The target is a cyanobacterial coenzyme Q-binding protein COQ10 START domain-containing protein.

Target sequence: MSRLSRQVQPAEAYLGKLTPADWATLAKRDVLVKGGKGQYGIMAATPVSHAMAWDVLTDYDNFYQFLPTVVKSRVVEIDGDRTVVEQIDRRRILLTTMESTVLTENLELDGQQISFRLLKGNLEYMYGHWRIDTATLAPGTEPVRLLSQQVRAEADVGPFKSMFYNLFEAGLVDTIKALRGEMERRATSLNL

Starting minibinder sequence: MDDISDEDVELIIEGLEIAITILLDYFKNHGKGISKERRDAIMKALFDALGDYILERSRRRYQ

Here is the predicted structure of the unmutated complex.
Amino acid sequence: MSRLSRQVQPAEAYLGKLTPADWATLAKRDVLVKGGKGQYGIMAATPVSHAMAWDVLTDYDNFYQFLPTVVKSRVVEIDGDRTVVEQIDRRRILLTTMESTVLTENLELDGQQISFRLLKGNLEYMYGHWRIDTATLAPGTEPVRLLSQQVRAEADVGPFKSMFYNLFEAGLVDTIKALRGEMERRATSLNL
Amino acid sequence: MDDISDEDVELIIEGLEIAITILLDYFKNHGKGISKERRDAIMKALFDALGDYILERSRRRYQ
């Protein structure tokens, strides 16, 4: 957890492991989820340009406008490709509104990958990366962008780990869908 | 889960949240006569169910 890797992972490390059923899932616009128990890979396809996907994925100051549960977000430090983002999450759980302040470090690599880790928050740790890749979902179709995340996370919640893992996974699914939704909304609105 | 609607999933989540909230309050204020083991088993079952349905809701939503 002491520092983020600057290595950009090769496309084969992600795409080469996908089964025909996985590709079918992506072609239906479903979110692909692999792993569990604090180690997840998620992926979704979107027809937007690479530039649009990257612009949304790095639009840290505006996450509160389109990401679920985020009520405040802002960049608090920039150093080259490294960006520190403060975020306030608000969730209604068990009929109670709960807020948490989260601070993340994000390292932007080659306009293709964002390595991230939790600096402060209500988790024991969280780290991973986002990627944007290009792929063809079926022969003869136009290439699309594949938005993917790999993430590891843990919380000190004693006997409630199963619930934590399910809630965390639900949050991952909700987040990637919201990112895709904003990318496609902007692409349609810009008509460029 | 195949036979329940998206609206049913939301209803189940709401019901589970209400039930858990009531039981947590009850056990905090009136824990007499119920063993710790039984209380823990009840709460674990409810929390596990809540997590399962919250995840199902996320999987069903279109972008």

None of these binders has been made or tested; all structures and effects on binding are computed predictions.

## Step 1: K44A

The K44A variant is predicted to bind the target less well than the starting design, which remains the incumbent. Lys44, in the binder's second helix, has no steady contact with the target, yet the alanine variant cannot be placed reliably. The contacts do not explain the loss.

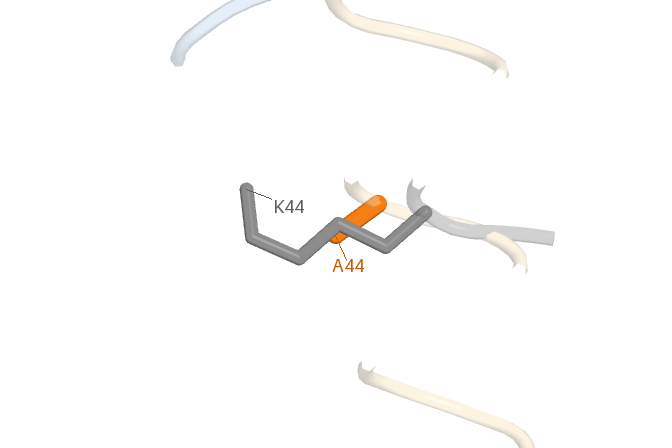
K44A, old side chain in gray and new in orange, with no target residue (blue in other close-ups) near enough to draw. Throughout, dashed lines are the polar contacts of just the one model drawn; only those that persist from model to model count as bonds in the text.

## Step 2: F47L/G51A

Once F47L/G51A is introduced into the second helix, the modelled interaction weakens greatly. Binder Phe47 rests against a hydrophobic cluster of target Leu94, Phe160 and Met163, while binder Gly51 only grazes target Asn166. The variant has no dependable binding position and is dropped. Leucine may fill the cluster poorly, or alanine may crowd the target, but the two effects cannot be separated.

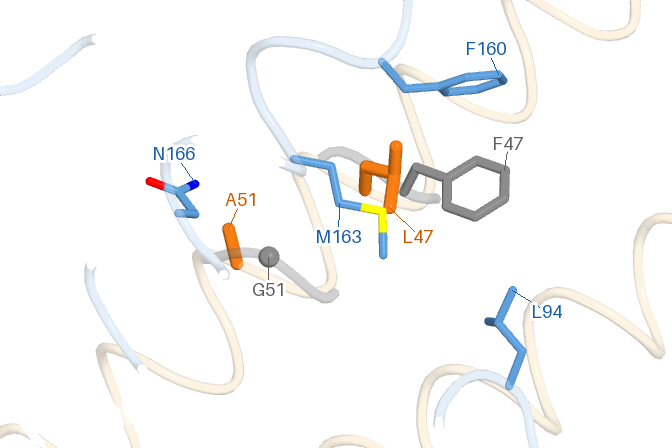
F47L/G51A laid onto the incumbent's pose, with target Leu94, Phe160, Met163 and Asn166.

## Step 3: I34V

Carrying I34V, the computed complex appears about as stable as the incumbent's. Neither isoleucine nor the smaller valine makes lasting contact with the target from this binder loop, which probably explains the indifference. Ile34 stays.

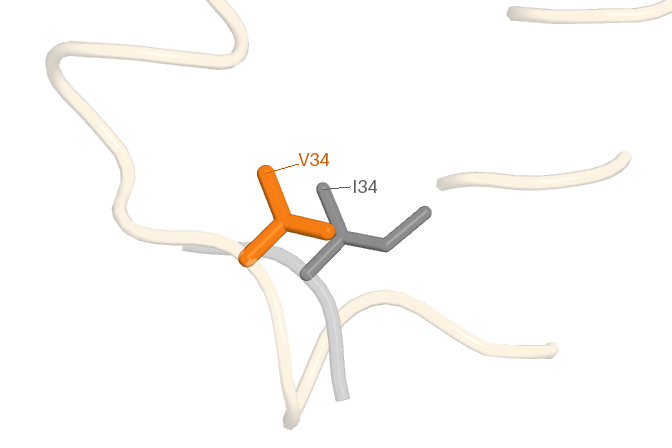
I34V, with no target residue close enough to show.

## Step 4: D52A

Introduced into the incumbent, D52A produces a predicted gain in binding and is carried forward. Asp52, in the binder's second helix, forms a hydrogen bond with target Asn166. Alanine merely brushes that residue, but binder Leu55 now settles against it. Taking a carboxylate partly out of water is costly, and the original hydrogen bond may not repay that cost.

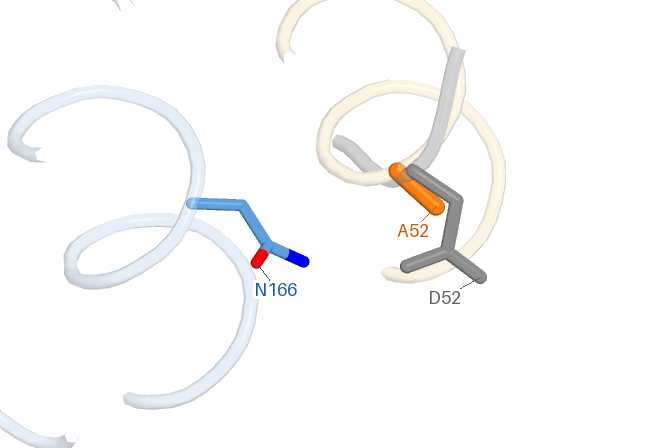
D52A beside target Asn166.

## Step 5: D40I

The D40I variant is expected to bind the target better and becomes the incumbent. Asp40, earlier in the binder's second helix, has no steady target partner, whereas isoleucine reaches Pro159 in a target loop. A branched hydrocarbon suits the nonpolar proline ring, and this contact seems to outweigh the accompanying loss of packing between binder Glu17 and target Leu95.

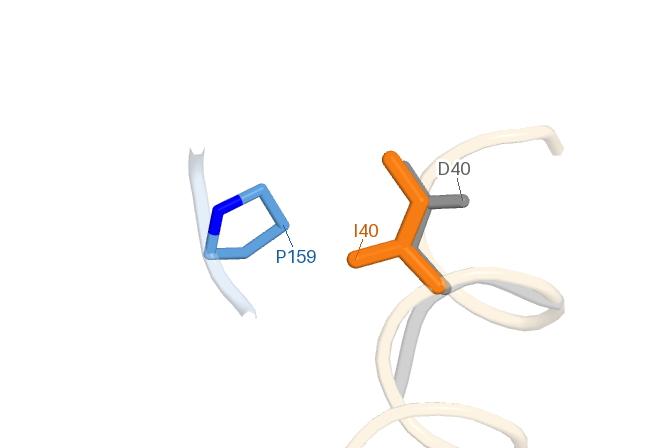
D40I beside target Pro159.

## Step 6: I40Y

Once I40Y is introduced, the predicted interaction weakens, so the binder keeps Ile40. Tyrosine also lies against target Pro159, and the contacts alone do not account for the difference. Its larger, flat ring and polar hydroxyl may fit this loop less comfortably than a compact aliphatic group.

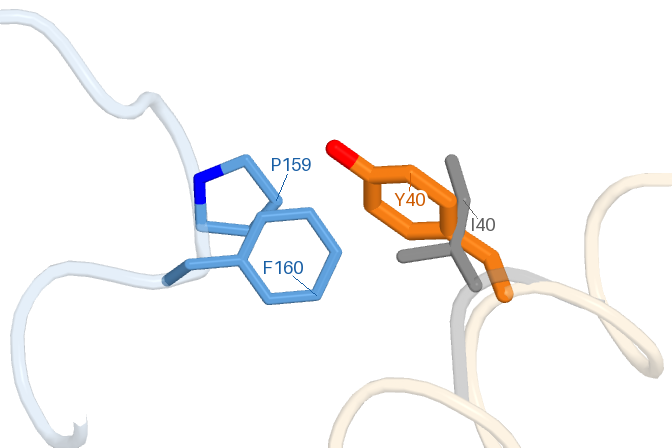
I40Y with target Pro159 and Phe160.

## Step 7: G51V

With G51V, the modelled complex appears far less stable than the incumbent's, and the change is discarded. Binder Gly51 sits at the edge of contact with Met163, Asn166 and Leu167 on a target helix. With valine, no convincing arrangement of the two proteins emerges. The gap between the helices is probably too narrow for a side chain that branches so near the backbone.

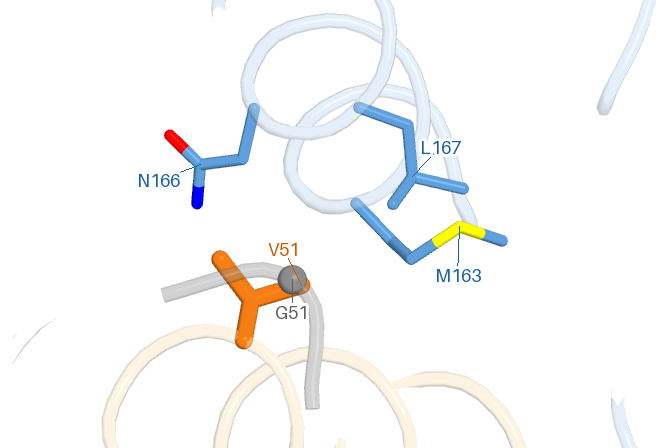
G51V superimposed on the incumbent's pose, with target Met163, Asn166 and Leu167.

## Step 8: G51S/Y62P

Added to the incumbent, G51S/Y62P produces a gain in computed binding, and both changes are kept. Where glycine hardly reaches the target, binder Ser51 nestles against target Met163, Asn166 and Leu167 and forms a hydrogen bond with Asn166. Serine seems small enough to fit while offering the amide a polar partner.

In the binder's terminal loop, neither Tyr62 nor Pro62 holds a target contact, but the neighbouring Gln63 gains a backbone hydrogen bond to target Arg180. Proline may help by restricting the tail's motion. Either change, or both, could account for the gain.

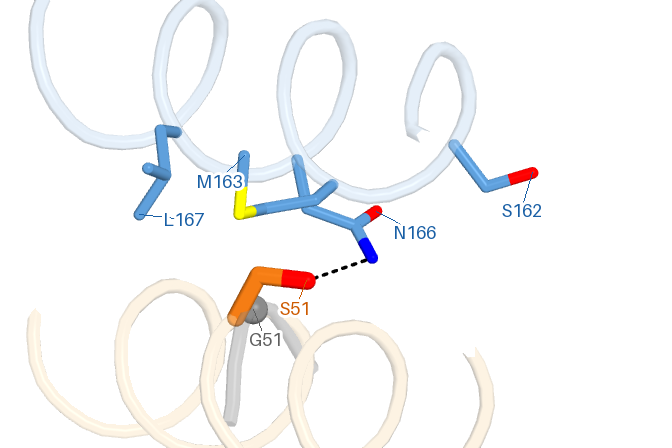
G51S among target Ser162, Met163, Asn166 and Leu167.

## Step 9: S58N

The S58N variant is predicted to bind more weakly and is set aside. Ser58, late in the binder's second helix, fits against target Ala170 and Val173 and forms hydrogen bonds to target Asp174 and, through its backbone, Lys177. Asparagine keeps those bonds and adds one to the Ala170 backbone, but its packing shifts from Val173 to Asp174. The added bond apparently fails to compensate for a poorer fit of the larger side chain.

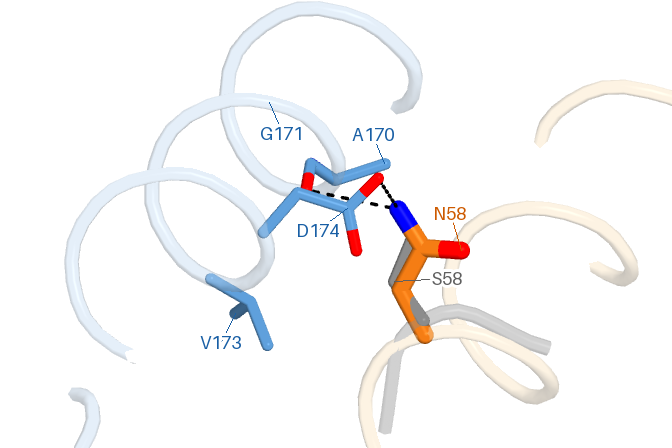
S58N with target Ala170, Gly171, Val173 and Asp174.

## Step 10: D48S

Once D48S is introduced, the computed interaction weakens sharply, and the incumbent stands. Asp48, in the binder's second helix, only skims target Ser162, Met163 and Asn166, yet serine leaves the binding mode uncertain. Such light contacts do not explain so large an effect.

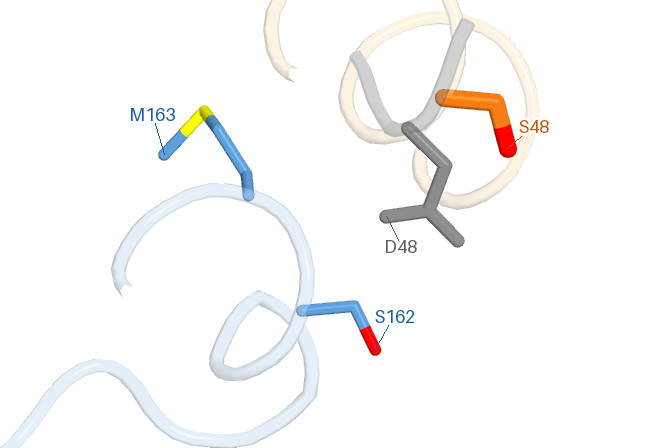
D48S laid onto the incumbent's pose, near target Ser162 and Met163.

## Step 11: F47I

Carrying I47 after the change F47I, the predicted complex appears much less stable than the incumbent's. The binder's Phe47 spans target Leu94, Phe160 and Met163, and with isoleucine there is no well-defined bound position. Together with the earlier variant containing leucine, this suggests that hydrophobicity is insufficient and that the cluster needs the reach and broad face of the ring. Phe47 is retained.

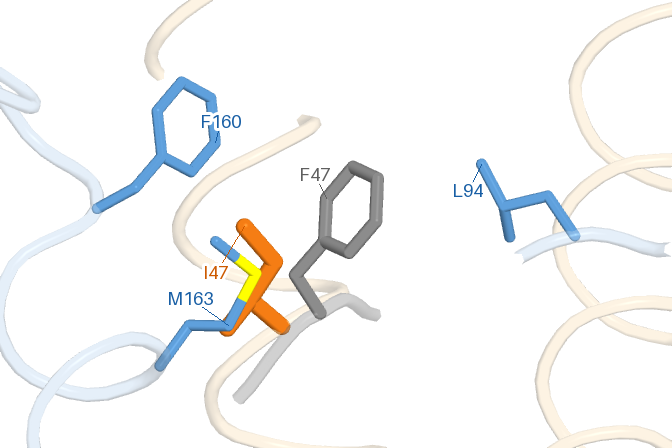
F47I overlaid on the incumbent's pose, with target Leu94, Phe160 and Met163.

## Step 12: R59F

Introduced into the incumbent, R59F produces a large predicted loss in binding and is rejected. Arg59, near the end of the binder's second helix, makes a salt bridge with target Glu169 and a backbone hydrogen bond to target Lys177. The variant cannot be positioned with confidence. Phenylalanine could in principle keep the backbone bond but has no charge, so the missing ion pair is a likely cause.

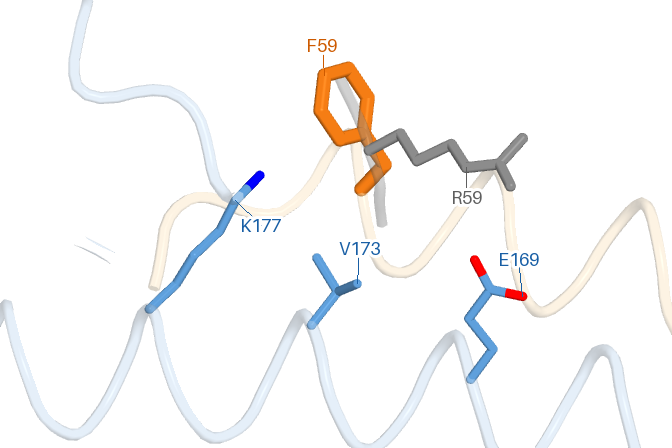
R59F laid onto the incumbent's pose, with target Glu169, Val173 and Lys177.

## Step 13: E17A

The E17A variant is expected to bind far worse, so the binder keeps Glu17. From the first helix, this glutamate leans on Leu94 in a target loop; with alanine, the placement of the binder becomes unreliable. The methylene groups of glutamate may supply packing beyond alanine's reach, although a role for its charge cannot be excluded.

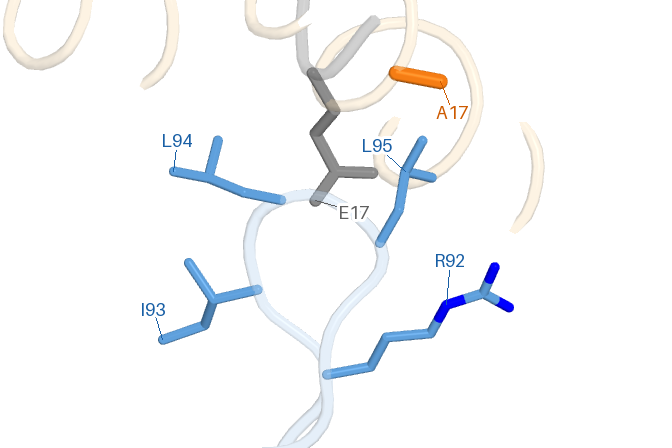
E17A superimposed on the incumbent's pose, with target Arg92, Ile93, Leu94 and Leu95.

## Step 14: G33E

Once G33E is introduced, the modelled interaction persists essentially unaltered. Neither glycine nor glutamate engages the target steadily from this binder loop, so the added charge presumably stays in water. The change is not carried forward.

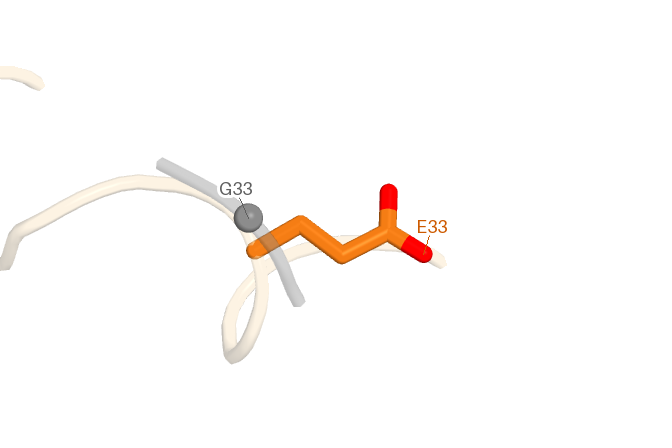
G33E, with no target residue near enough to draw.

## Step 15: K44F/S51D

With K44F/S51D in the second helix, the computed complex appears far less stable than the incumbent's. By now binder Lys44 lies against target Phe160, while binder Ser51 contacts target Met163, Asn166 and Leu167, hydrogen-bonding to the asparagine. The variant finds no secure binding position and is dropped. Aspartate may force a charge into a tight, partly hydrophobic gap, and phenylalanine may fit less readily than flexible lysine, but neither change is tested alone.

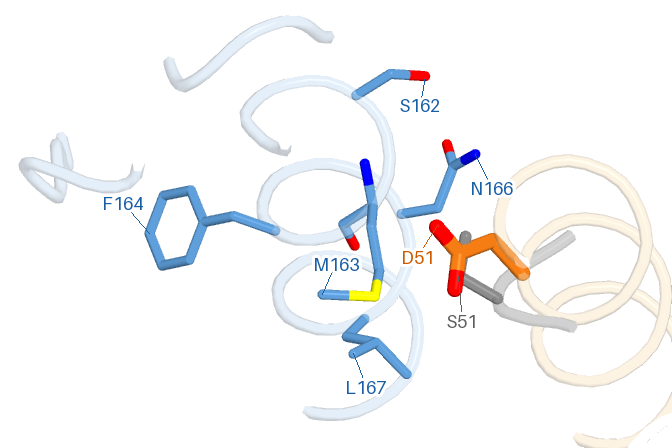
S51D among target Ser162, Met163, Phe164, Asn166 and Leu167.

## The resulting design

The best design is the incumbent from step 8, carrying D40I/G51S/D52A/Y62P. It is predicted to bind far better than the starting design, and its interface is modelled with confidence.

Final sequence: MDDISDEDVELIIEGLEIAITILLDYFKNHGKGISKERRIAIMKALFDALSAYILERSRRRPQ

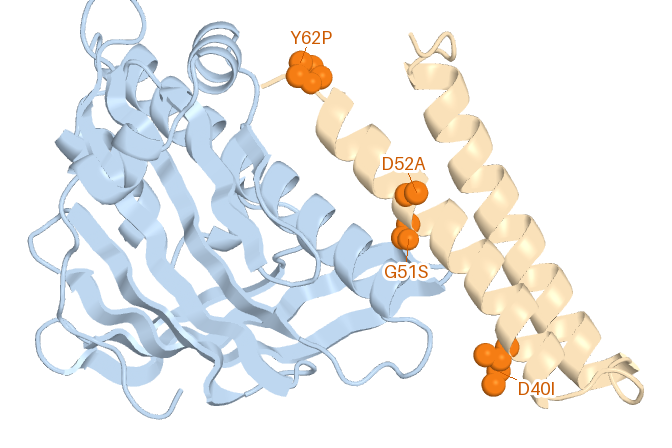
The final complex, with the target in pale blue, the binder in pale orange and side chains that differ from the start as orange spheres.

## What the target wants

The predictions favor a binder helix with well-fitted nonpolar contacts: aromatic Phe47 against target Leu94, Phe160 and Met163, and aliphatic Ile40 against target Pro159. Binder Lys44, Ile54 and Leu55 extend this surface, while Glu17 and Ile20 meet target Leu94 from the first helix.

Along the target helix, they favor small binder residues: serine at 51 and 58, hydrogen-bonded to target Asn166 and Asp174 respectively, and alanine over aspartate at 52. Binder Arg59 supplies a positive charge for target Glu169, and the tail's backbone bonds to target Lys177 and Arg180. The support for binder Ser51 comes only in combination with Pro62.

In the binder, the predictions argue against valine and possibly aspartate at 51, enlarging the residues at 40 or 58, removing the ring at 47 or the charge at 59, and shortening Glu17, Lys44 or Asp48. The loop changes tried at 33 and 34 make little predicted difference.